A lone tryptophan, on a strand near the end of the chain, is the most distinctive residue at this site on bacteriophage lambda head decoration protein D, from Seleniivibrio. Every structure and binding outcome here is a computed prediction, and none has been measured.

Target: MATVNGVVGTQTITGKTVTDGRHPAVIRTMEFASGAGIIRAGEIIALSTAGKAVSFDPAASDSKKTPVGVCIQDIDTAKDTAGSVAVHGTVMKKSLTVKGTEASSADIAALEANTPVWVY

Starting design, a helical minibinder of 77 residues: SVNALMRELIDLVRDGAPSLSPEDRAAMEELDDEGFDLVVEWFEVKKKGDAKVTAAKEKATMATLRKHIKEVKAYLQ

Each mutant is made from the running best and compared with it. At first that is the starting design, which has no reliable placement on the target. All replacements are in the binder.

## Mutant 1: E29S

E29 lies in helix 2, its contacts unknown. Were the binder to carry E29S, how would it fare against the running best?

Prediction: Likely on par. The serine makes no lasting contact with the target, which may be why losing the negative charge matters little. The starting design stays.

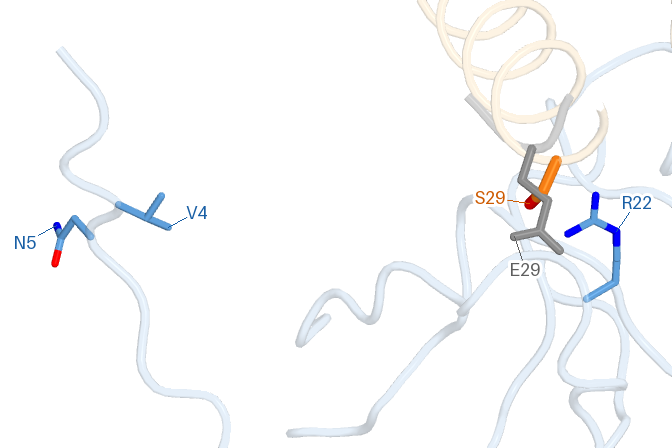
E29S, with the old side chain in gray, the new one in orange, and target residues V4, N5 and R22 in blue. Here and below, any dashes link polar atoms that lie close in one sampled model; some don't hold up in repeat predictions, and the text doesn't count them.

## Mutant 2: I10F

Say we put I10F into helix 1, trading a branched side chain for an aromatic ring. Gain, loss, or no real change in binding?

Prediction: Loss. The rigid ring may be an awkward shape here, but the binder still has no dependable placement to confirm this.

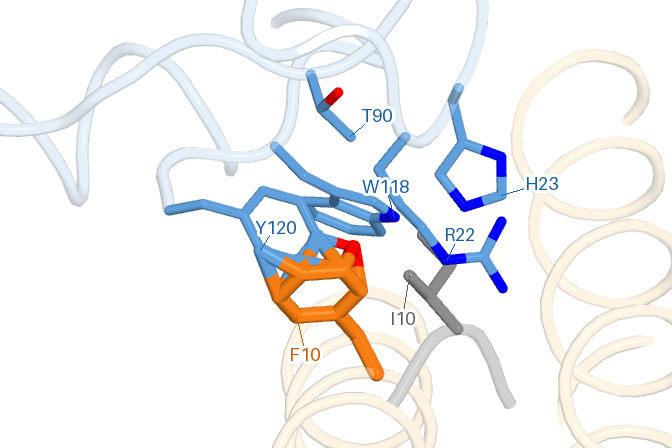
I10F, shown with target residues H23, T90, W118 and Y120.

## Mutant 3: I10V/E29G/F43V

These replacements shrink one side chain in helix 1 and two in helix 2. Does I10V/E29G/F43V improve the fit to the target?

Prediction: No, binding is expected to worsen. The interface remains unresolved. Less nonpolar surface, or a helix loosened by glycine, could be responsible.

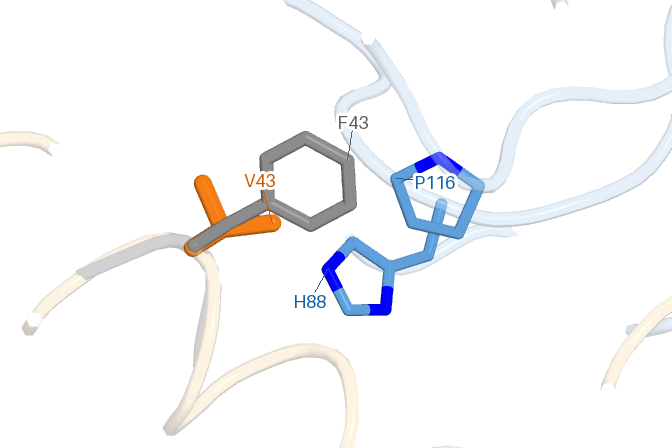
F43V with target residues H88 and P116, the old binder overlaid on the new pose.

## Mutant 4: D11Y/V39T

D11Y swaps an acid for a ring in helix 1, and V39T introduces a hydroxyl in helix 2. How would a binder carrying both fare?

Prediction: Likely worse than the running best. No trustworthy contacts emerge to explain why.

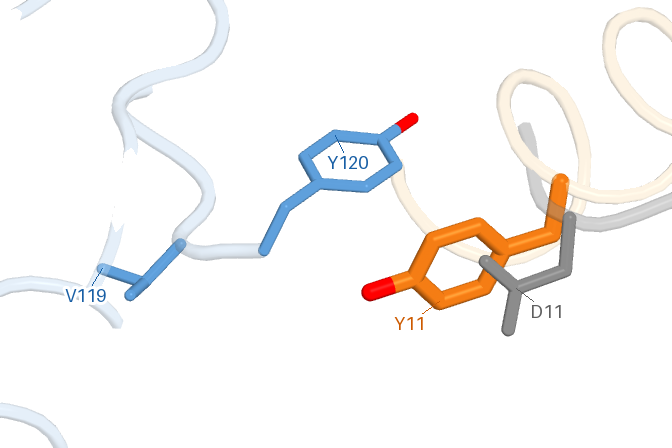
D11Y, shown with target residues V119 and Y120.

## Mutant 5: M6L/F36W/V39I

Say we introduce M6L in helix 1 and enlarge two nonpolar side chains in helix 2 with F36W/V39I. Gain, loss, or no real change?

Prediction: Loss. The extra bulk does not settle the binder into a clear position, and the cause cannot be traced to one replacement.

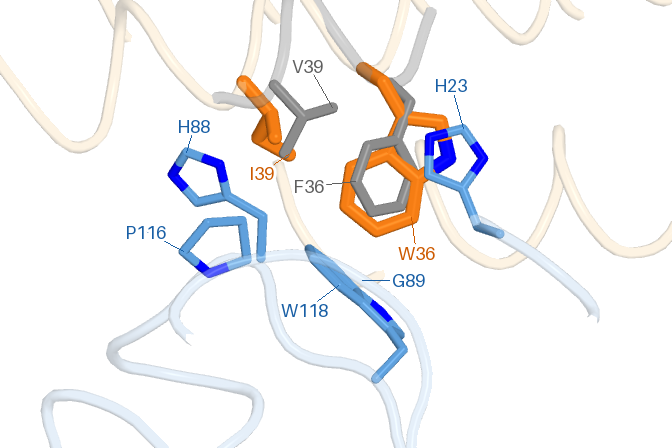
F36W and V39I, shown with target residues H23, H88, P116 and W118.

## Mutant 6: F36Y/V39T/E44M

In helix 2 of the starting design, F36Y/V39T/E44M adds two hydroxyls and exchanges an acid for a flexible nonpolar chain. Does it improve complementarity?

Prediction: Yes, modelled binding improves, and a defined interface appears. Y36 nestles among the target's H23, H88, G89 and W118 and hydrogen-bonds to the G89 backbone. T39 rests against target W118, and M44 against target H88. The tyrosine looks like an anchor, but the credit belongs to the set, and all three replacements carry forward.

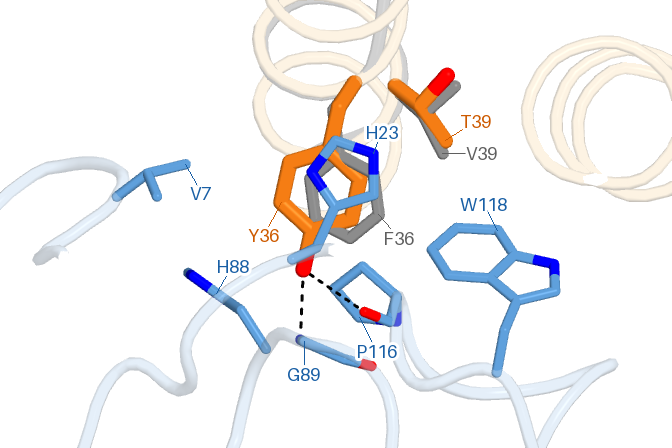
F36Y and V39T, shown with target residues H23, H88, G89 and W118.

## Mutant 7: N3V/R7Y/D32N

In helix 1, N3 hydrogen-bonds to the target's W118 and E112 backbone, while R7 forms a salt bridge with E112, lies against W118 and bonds to the V119 backbone. In helix 2, D32 pairs with target R22 and hydrogen-bonds to H23. How would the binder fare with N3V/R7Y/D32N?

Prediction: Likely far worse. The binder no longer has a reliable placement. Removing two complementary charges and the amide of N3 probably undoes the polar links that hold both helices in register.

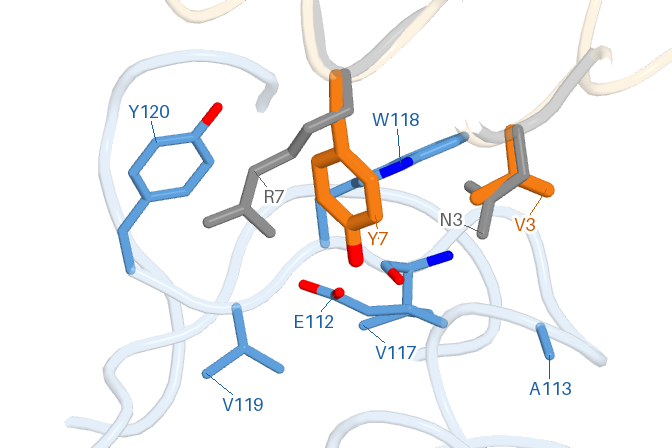
R7Y and N3V with target residues E112, W118, V119 and Y120, the mutant overlaid on the earlier design's pose.

## Mutant 8: I10L/D11S/Y36F

I10 touches the target's H23, W118 and Y120, D11 hydrogen-bonds to Y120, and the binder's Y36 bonds to the G89 backbone. Say we make I10L/D11S/Y36F. Gain, loss, or no real change?

Prediction: Loss. The binding position becomes uncertain again. Altered packing or lost hydrogen bonds may contribute, but their effects cannot be separated.

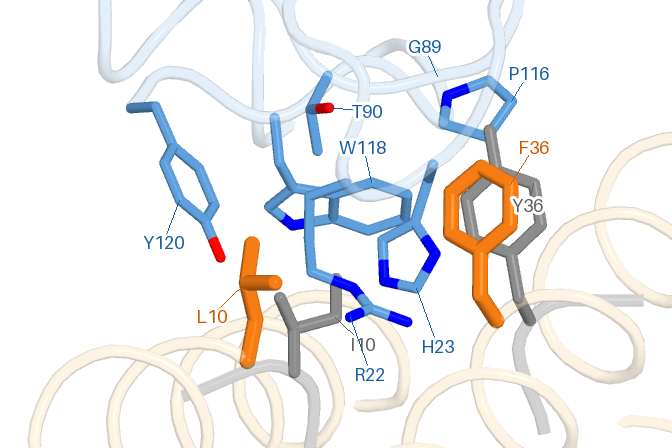
Y36F and I10L, shown with target residues H23, G89, W118 and Y120.

## Mutant 9: R7A/R14K/F43V

R7 pairs with target E112. Further along helix 1, R14 pairs with target D20 and leans on Y120, while F43 covers target N114, T115 and P116. Does R7A/R14K/F43V improve the fit?

Prediction: No, binding is expected to worsen, and no clear interface remains. Lysine keeps the charge at 14, but alanine cannot form a salt bridge and valine offers less surface than phenylalanine. Any of the three could matter.

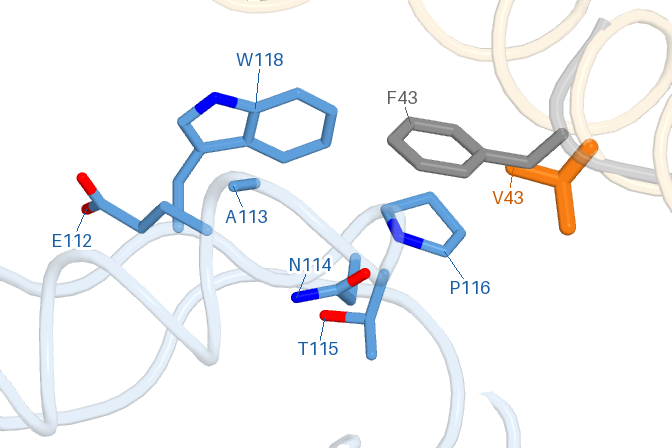
F43V with target residues N114, T115 and P116, the mutant overlaid on the earlier design's pose.

## Mutant 10: K47E

K47, in helix 2, has no consistent partner on the target. Were the binder to carry the charge reversal K47E, how would it fare?

Prediction: Likely better. E47 forms a salt bridge with target R28, the probable source of the gain, since a lysine would tend to repel that arginine. Other contacts adjust: Y36 moves its hydrogen bond from the target backbone at G89 to P24, T39 leaves W118 to bond with H88, and N3 bonds to the T115 backbone. K47E joins the running best.

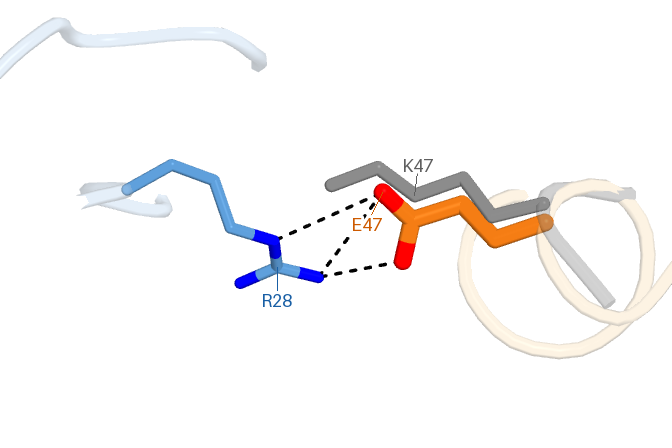
K47E with target residue R28, the old binder overlaid on the new pose.

## Mutant 11: Y36L/V40I

Y36 now sits among the target's H23, P24, H88, G89 and W118. One turn along, V40 touches target V26 and H88. Say we introduce Y36L/V40I. Gain, loss, or no real change?

Prediction: No real change. The binder shifts, so that L36 meets target H23, W118 and Y120, and I40 meets H23 and P116. New hydrogen bonds from binder D32 to Y120 and binder D37 to H23 may offset those lost. Tyrosine is apparently not the only workable choice at 36, but the running best keeps it.

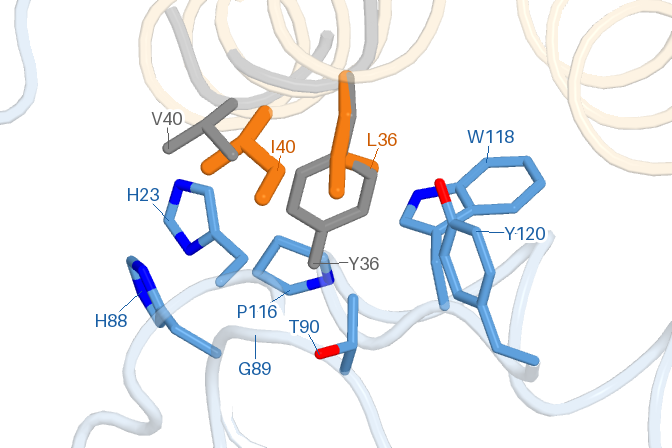
Y36L and V40I with target residues H23, P116, W118 and Y120, the old binder overlaid on the new pose.

## Mutant 12: R7G/D33K/M44L

R7 engages the target's E112, W118, V119 and Y120. In helix 2, D33 pairs with target R22, and M44 touches target V26. Does R7G/D33K/M44L improve complementarity?

Prediction: No, modelled binding worsens. G7 only grazes W118, L44 only brushes target R28, and K33 finds no steady partner. The binder also loses the D11 bond to Y120 and the D32 salt bridge to R22. Broken charge pairing on both helices is a plausible cause.

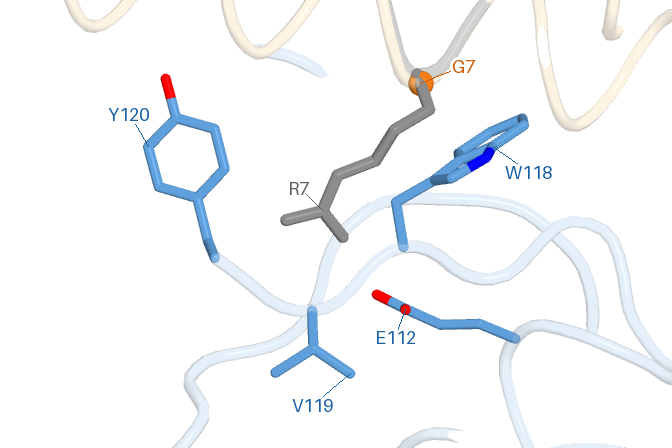
R7G, shown with target residues E112, W118, V119 and Y120.

## Mutant 13: I10M/F43M

I10 lies against the target's H23, W118 and Y120, and F43 against its V87 and P116. How would the binder fare with I10M/F43M?

Prediction: Likely far better. Both methionines keep the earlier partners, while M10 also reaches target T90 and M43 reaches target H88. Binder Y36 gains a hydrogen bond to H88. Flexible, unbranched chains probably follow this surface more closely, though the share of each replacement is unknown. Both carry forward.

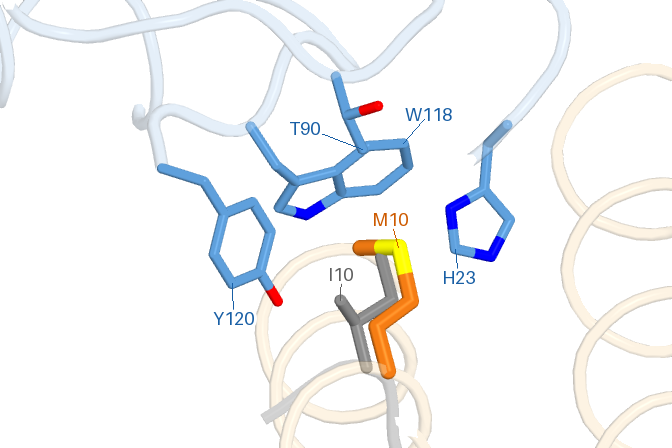
I10M, shown with target residues H23, T90, W118 and Y120.

## Mutant 14: M10Q

M10 contacts the target's H23, T90, W118 and Y120. Say we make M10Q, giving a side chain of similar length with a polar tip. Gain, loss, or no real change?

Prediction: A large loss. Q10 still touches the three rings and even hydrogen-bonds to H23, but loses T90. That bond probably fails to repay the cost of taking an amide out of water. M10 stays.

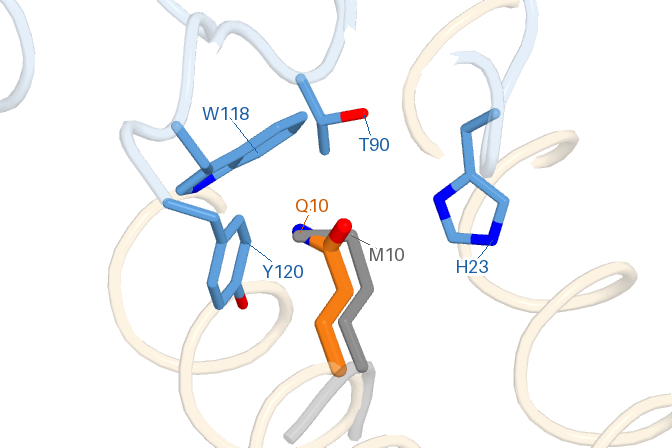
M10Q, shown with target residues H23, T90, W118 and Y120.

## Mutant 15: L20K/W42E/A60E

L20, in a loop, and A60, in helix 3, make no sustained target contact, and W42 in helix 2 only skims target P116. Does L20K/W42E/A60E improve the interface?

Prediction: Yes, binding is expected to improve, although none of the new side chains holds onto the target. Binder N3 gains packing against P116 and W118 and loses its bond to the E112 backbone. These contacts do not clearly explain the gain; a more polar exterior might discourage competing orientations. All three replacements are kept.

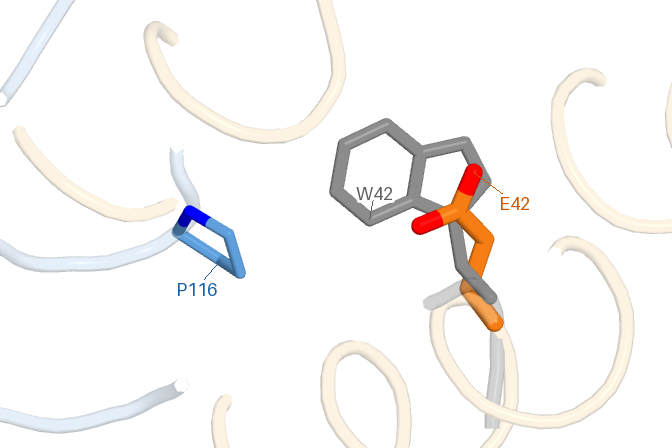
W42E, shown with target residue P116.

## Mutant 16: M10E/D11T/V40I

M10 rests among the target's H23, T90, W118 and Y120. D11 touches and hydrogen-bonds to Y120, and V40 meets target V26 and H88. Were the binder to carry M10E/D11T/V40I, how would it fare?

Prediction: Likely far worse. E10 bonds to H23 and touches Y120 but gives up T90 and W118, whereas T11 and I40 keep their partners. A charge in this largely nonpolar spot is the leading suspect, consistent with M10Q, though this mutant does not isolate it.

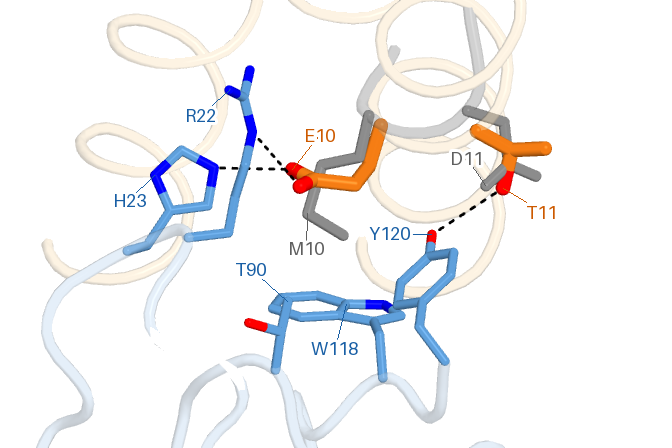
M10E and D11T, shown with target residues H23, T90, W118 and Y120.

## What this target wants

The overall best is mutant 15, which carries I10M/L20K/F36Y/V39T/W42E/F43M/E44M/K47E/A60E. It is predicted to bind far better than the starting design, through a confidently modelled interface.

Final design: SVNALMRELMDLVRDGAPSKSPEDRAAMEELDDEGYDLTVEEMMVKEKGDAKVTAAKEKETMATLRKHIKEVKAYLQ

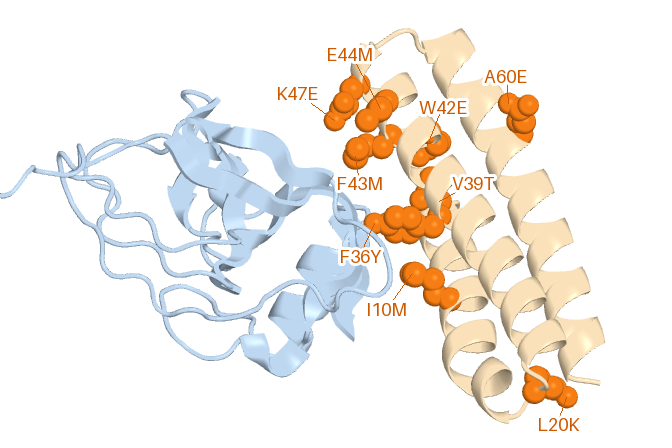
The whole final complex, with the target in pale blue, the binder in pale orange, and side chains that differ from the start as orange spheres.

The predictions favor two helices laid around the target's H23, H88, W118 and Y120. Binder position 10 does best with a flexible nonpolar chain, methionine, supported by M6 against W118. Position 36 suits a tyrosine that both packs and hydrogen-bonds, although leucine is tolerated alongside V40I. Nonpolar V40 and M43 together cover target V26, V87 and H88, and the small polar T39 bonds to H88.

Around this core, they favor matched charges: binder R7 and R14 facing target E112 and D20, binder D32 and D33 facing R22, and binder E47 facing R28. N3 and D11 add hydrogen bonds. Charged residues at 20, 42 and 60, outside the interface, are favored as a group.

They argue most clearly against a polar side chain at 10, and phenylalanine there also fares poorly in the starting design. Removing R7, disturbing the acids facing R22 and shrinking position 43 to valine also look worth avoiding, though each was tested only alongside other replacements.